# Nanobody changes at the synaptopodin-2 PDZ domain

The target was the PDZ domain of rat synaptopodin-2. Its site comprised a groove between a strand and a helix, together with neighbouring loops.

Target sequence: FICISMTGGAPWGFRLQGGKEEKQPLQVAKIRSQSKASDSGLCVGDEVVSINGNPCADLTYPEVIKLMESITDSLHLLIKRPT

Starting nanobody: EVQLVESGGGVVQPGGSLRLSCAASGFTISSALMYWYRQAAGIERELIASINAAGTIYYVDSVKGRFTISRDNSENTMYLQMNSLRAEDTGLYYCAKLSLVVDRNGIIDFETGVVWGQGTLVTVSS

All structures and outcomes were computed rather than measured. Numbering is sequential along each chain.

Initially, the nanobody's third binding loop, CDR3, paired with target strand residues Phe14 to Leu16. Each design was compared with its parent, the best design so far. Changes came in pairs, so individual contributions could only be inferred.

## Leu33Gln and Leu98Lys

Leu33 in CDR1 and Leu98 in CDR3 both touched target Glu69, and Leu33 also met target Thr72. The changes appeared highly detrimental to predicted binding. No reliable pose emerged, suggesting that a possible charge pair could not replace the leucines' nonpolar contact.

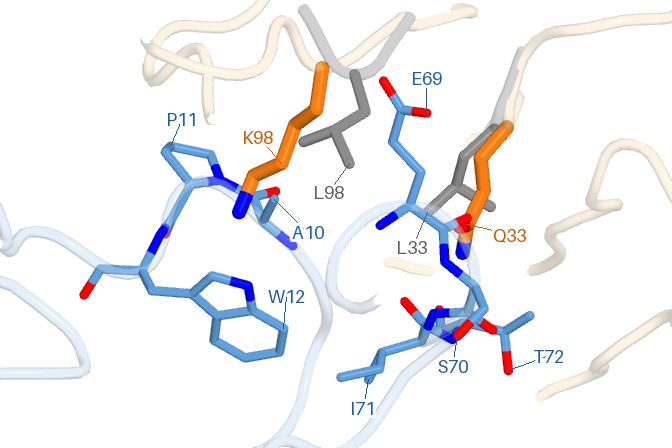
Leu33Gln and Leu98Lys overlaid on the parent's pose, with old side chains gray, new ones orange, and target residues, including Glu69 and Thr72, blue. In every panel, a dashed line is a polar contact in that particular model; the text goes by what most predictions agree on, which may be fewer bonds.

## Leu100Trp and Phe110Glu

In CDR3, Leu100 lay against target Ile65 and Met68, while Phe110 sat among target Phe14, Leu16 and Met68. The modelled outcome was a large loss of engagement. The nanobody could not be placed confidently, plausibly because a hydrophobic pocket accommodates charge poorly.

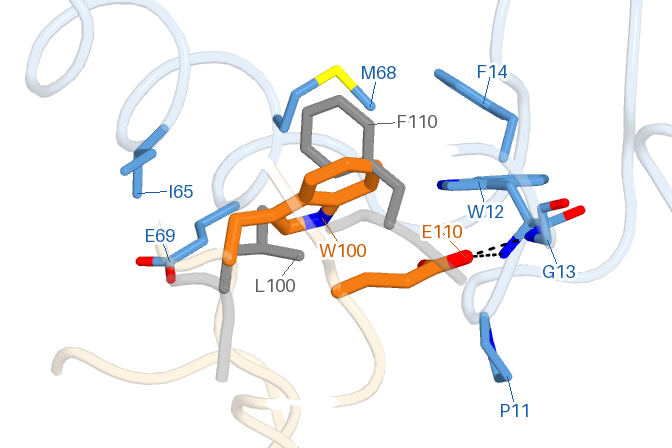
Leu100Trp and Phe110Glu with target Phe14, Ile65 and Met68.

## Tyr58Arg and Val101Tyr

Tyr58 in CDR2 contacted target Asp73, and Val101 in CDR3 grazed target Ile65. Predictions flagged this design as probably looser than the parent. Arg58 moved to target Thr72 without forming a salt bridge, while Tyr101 remained peripheral. Lost hydrogen bonds to target Gly8, Ala10 and Thr72 may have outweighed added CDR3 packing.

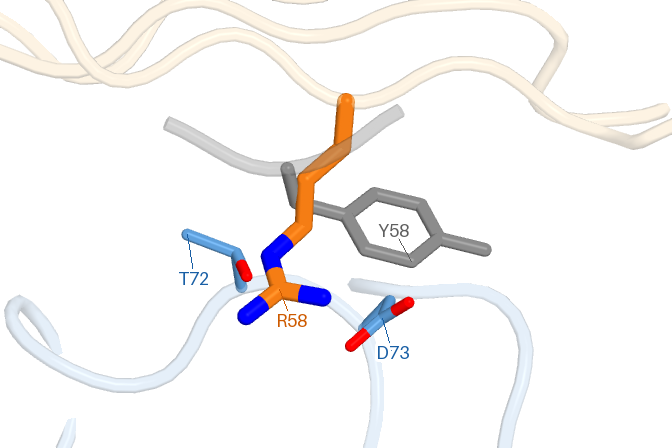
Tyr58Arg with target Thr72 and Asp73.

## Ser50Asn and Val114Ile

Ser50 in CDR2 hydrogen-bonded to the backbone of target Thr72, and Val114 in CDR3 rested on target Ala10 and Pro11. Enlarging both appeared very harmful to computed binding. The pose became uncertain, perhaps because these loop contacts left little spare room.

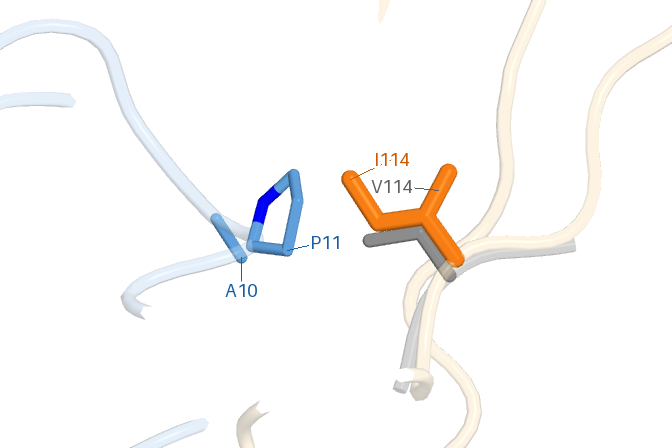
Val114Ile beside target Ala10 and Pro11.

## Leu100Ile and Ile107Thr

Within CDR3, Leu100 touched target Ile65 and Met68, and Ile107 leaned on target Arg15. Predicted engagement improved greatly, and this design became the parent.

Ile100 kept only the Ile65 contact, while Thr107 lightly brushed the target around Arg15 and Gln17. Binder Asp103 gained a salt bridge to target Arg15, and binder Ile108 reached target Ile65. A smaller, polar side chain may have freed the arginine to pair with the aspartate.

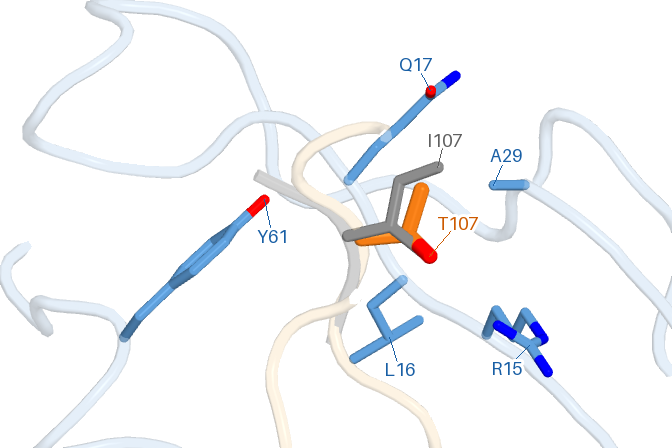
Ile107Thr near target Arg15 and Gln17.

## Tyr58Pro and Gly106Arg

Tyr58 met target Asp73, and the backbone of CDR3's Gly106 hydrogen-bonded to target Tyr61. The design was predicted to be much looser than its parent. Both contacts survived and Pro58 reached target Thr72, but binder Ser50 lost its hydrogen bond there. Proline may have distorted the CDR2 strand.

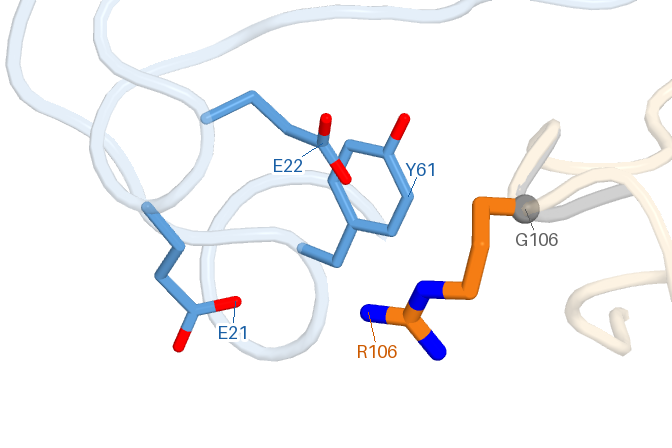
Gly106Arg with target Glu21, Glu22 and Tyr61.

## Phe110Glu and Glu111Asp

Phe110 filled the hydrophobic pocket. Its neighbour Glu111 bonded to the backbone of target Phe14 and formed salt bridges with target Arg15, Lys30 and Arg32. The changes appeared strongly detrimental to modelled binding. No dependable pose resulted, consistent with the costs of burying charge and shortening an acid's reach.

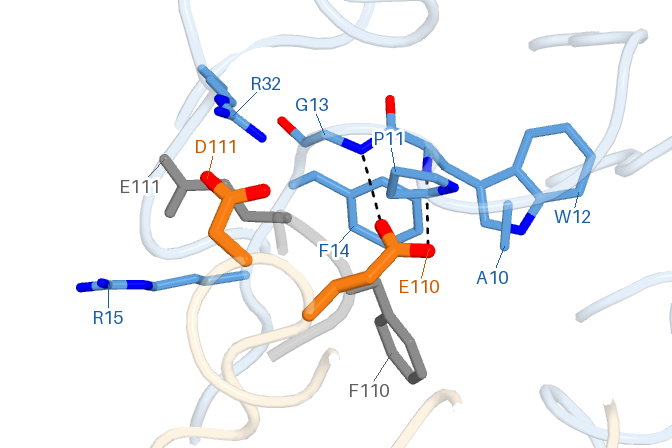
Phe110Glu and Glu111Asp with target Phe14, Arg15 and Arg32.

## Leu33Tyr and Ile108Tyr

Leu33 touched target Glu69 and Thr72, while Ile108 in CDR3 met target Tyr61, Val64 and Ile65. The computed outcome was a large loss. Tyr108 added packing against target Leu16 and Leu26, and Tyr33 exchanged target Thr72 for Ser70. Hydrogen bonds to target Gly8 and Thr72 disappeared, suggesting that the larger rings displaced the nanobody's body.

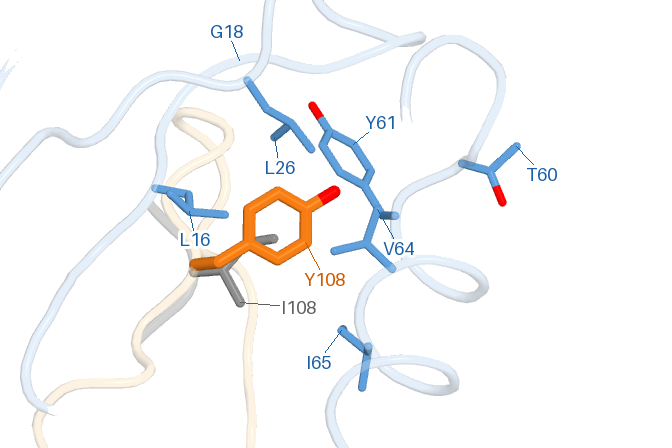
Ile108Tyr among target Leu16, Leu26, Tyr61 and Val64.

## Asn52Ser and Asp103Gly

Asn52 in CDR2 hydrogen-bonded to the backbone of target Ser70, and Asp103 in CDR3 paired with target Arg15. Predictions marked this design as probably far looser. Its placement was unreliable, possibly because serine was too short for the first interaction and glycine could not supply the second.

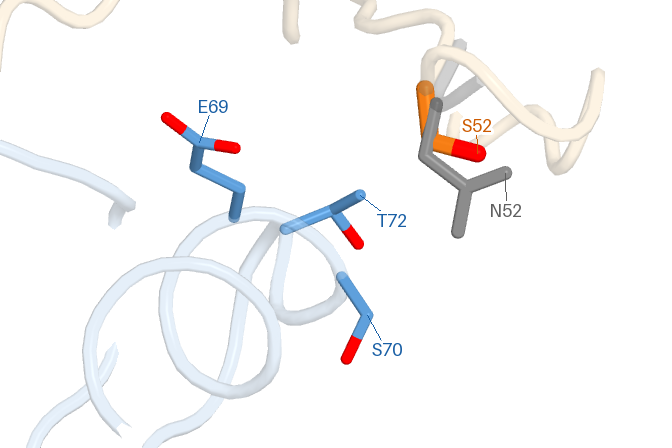
Asn52Ser near target Ser70 and Thr72.

## Val102Leu and Glu111Asp

Val102 in CDR3 touched target Tyr61, and Glu111 engaged the target's basic cluster. The pair appeared very damaging to predicted binding. Leu102 retained its contact, but Asp111 kept only the salt bridge to target Arg32 and lost the backbone bond to target Phe14. Aspartate was probably too short to span these partners.

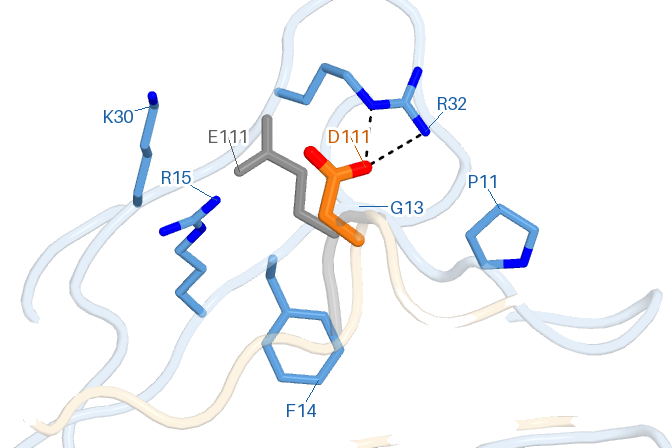
Glu111Asp with target Phe14, Arg15, Lys30 and Arg32.

## Leu33Ile and Thr107Ile

Leu33 lay against target Glu69 and Thr72, while Thr107 skimmed the target strand. Modelled engagement fell sharply, leaving no trustworthy pose. Restoring Ile107 may have undone the earlier gain, although altered branching at binder position 33 could also have mattered.

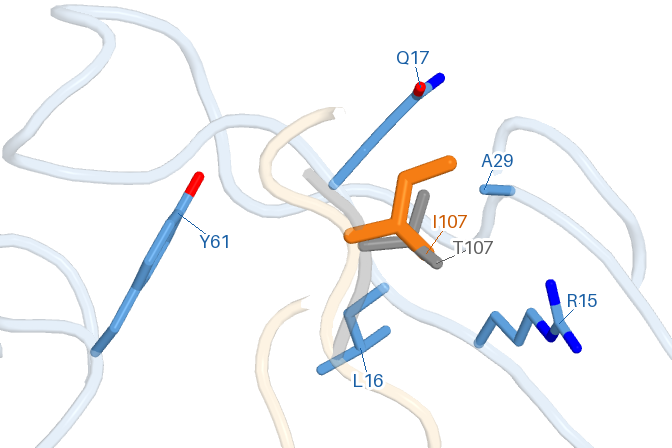
Thr107Ile beside target Arg15 and Gln17.

## Tyr58Arg and Thr107Trp

Tyr58 contacted target Asp73, and Thr107 made only glancing contacts around target Arg15. Binding was expected to be much looser than the parent's. Arg58 again shifted to target Thr72, and Trp107 covered target Arg15, Gln17 and Ala29. Framework residues Tyr37 and Leu47 lost target Gly8, suggesting that the new packing came at the expense of overall fit.

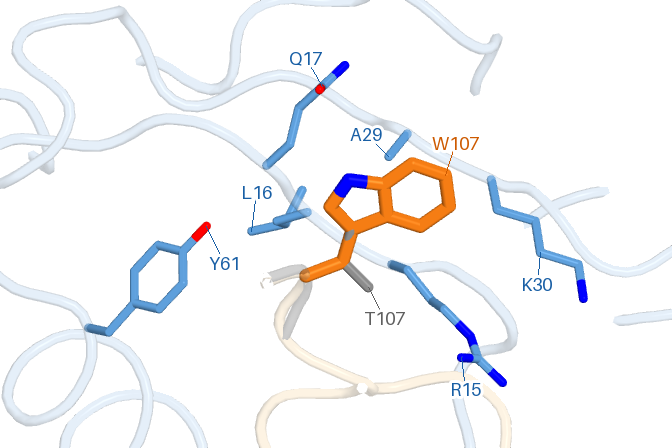
Thr107Trp with target Arg15, Gln17 and Ala29.

## Ile29Val and Thr112Asn

Ile29 in CDR1 had no consistent target contact, and Thr112 in CDR3 grazed target Arg15 and Arg32. The changes appeared beneficial to predicted binding, and both were carried forward. Val29 stayed off the interface, whereas Asn112 hydrogen-bonded to target Arg32, a plausible benefit of its longer amide side chain.

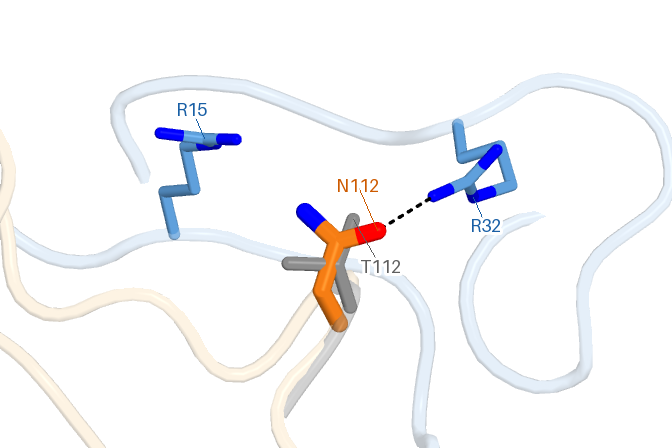
Thr112Asn near target Arg15 and Arg32.

## Asn52Asp and Val114Ala

Asn52 engaged target Ser70 and Thr72, and Val114 covered target Ala10 and Pro11. The predicted result was a large loss of engagement. Neither replacement held a steady contact, and binder Tyr35, Tyr37 and Leu47 also lost interactions. Aspartate presumably failed to replace the amide's hydrogen-bond donor, while alanine offered too little reach.

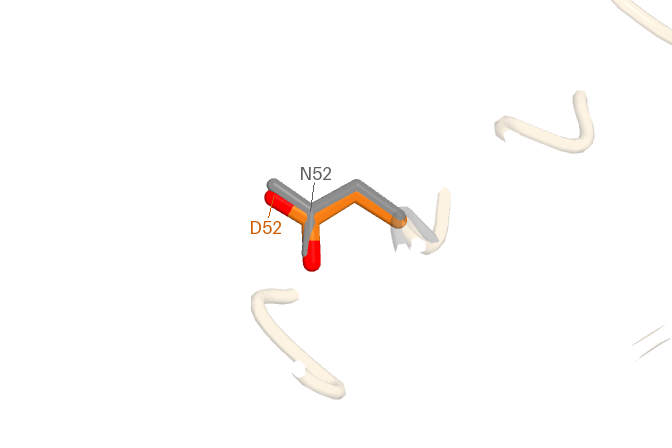
Asn52Asp with the parent overlaid on the new pose and no target residue close enough to draw.

## Phe110Leu and Gly113Ser

Phe110 sat among target Phe14, Leu16 and Met68, while Gly113 in CDR3 lacked stable contacts. Predictions flagged the design as probably tighter, and it became the parent. Leu110 preserved the pocket contacts and backbone bonds, and Ser113 brushed target Ala10 and Pro11. Binder Ile100 gained target Met68, although binder Tyr35 lost its hydrogen bond. Leucine may have fitted more easily, but the contacts did not clearly explain the gain.

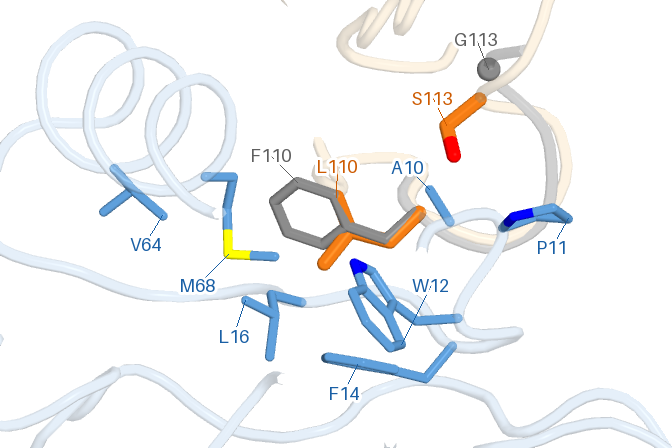
Phe110Leu and Gly113Ser with target Pro11, Phe14, Leu16 and Met68.

## Leu33Tyr and Ser113Thr

Leu33 met target Glu69 and Thr72, and Ser113 lightly touched target Ala10 and Pro11. The changes appeared highly detrimental to computed binding. Thr113 behaved like serine, but Tyr33 lost target Thr72 and the framework lost target Gly8. This resemblance to the earlier Tyr33 design suggested that the ring was too bulky.

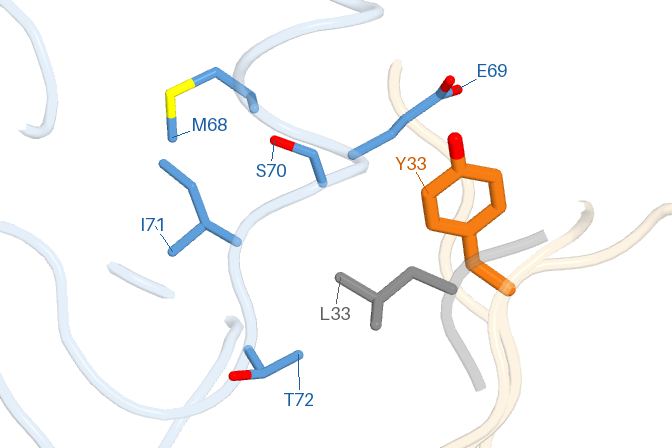
Leu33Tyr beside target Glu69, Ser70 and Thr72.

## Val102Leu and Thr107Ile

Val102 rested on target Tyr61, and Thr107 skirted the target strand. The modelled outcome was a large loss. Leu102 added target Ile65, and Ile107 pressed against target Arg15 and Gln17. Binder Asp103 lost its salt bridge, Gly106 its hydrogen bond, and Glu111 its bridge to target Arg32. Nonpolar bulk may have displaced more useful polar interactions.

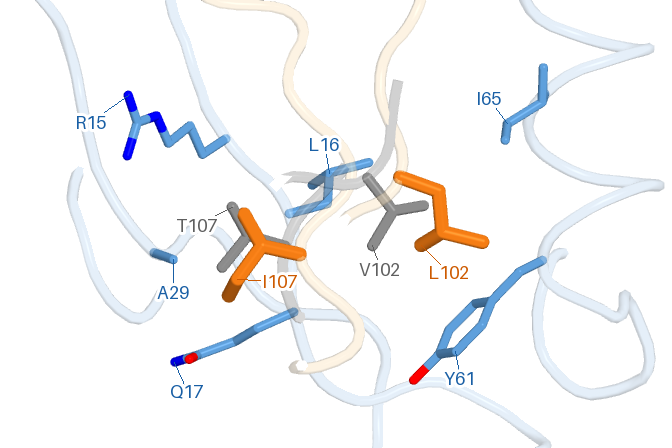
Val102Leu and Thr107Ile with target Arg15, Gln17, Tyr61 and Ile65.

## The resulting design and the target's preferences

The best design carried Ile29Val, Leu100Ile, Ile107Thr, Phe110Leu, Thr112Asn and Gly113Ser, and its predicted binding was far better than the starting nanobody's.

Final sequence: EVQLVESGGGVVQPGGSLRLSCAASGFTVSSALMYWYRQAAGIERELIASINAAGTIYYVDSVKGRFTISRDNSENTMYLQMNSLRAEDTGLYYCAKLSIVVDRNGTIDLENSVVWGQGTLVTVSS

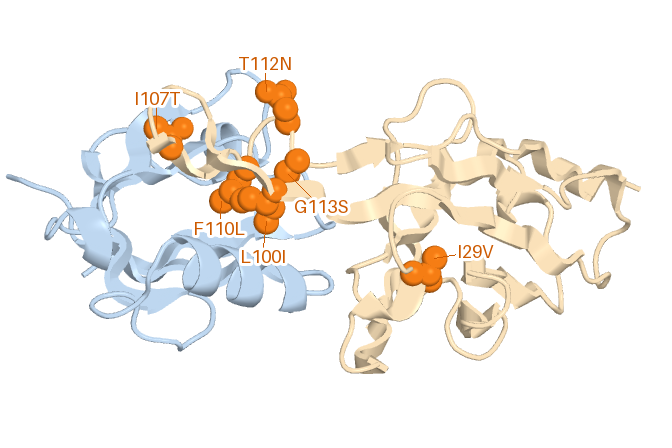
The final complex, with the target pale blue, the binder pale orange and changed side chains as orange spheres.

The predictions favored a CDR3 that paired its backbone with the target strand and presented aliphatic side chains at binder positions 100, 102, 108 and 110 to the groove and helix. The target's Arg15, Lys30 and Arg32 were best served by binder Asp103, Asp109 and the longer Glu111, alongside small, polar Thr107 and hydrogen-bonding Asn112.

Around the groove, the predictions favored keeping binder Leu33, Tyr37, Leu47, Ser50, Asn52, Tyr58 and Val114 against the target's loops. They disfavored designs with charge at binder position 110, a shorter acid at 111, or aromatic bulk at 33, 107 or 108. Extra packing was generally a poor trade when it cost salt bridges or the framework's hold on target Gly8.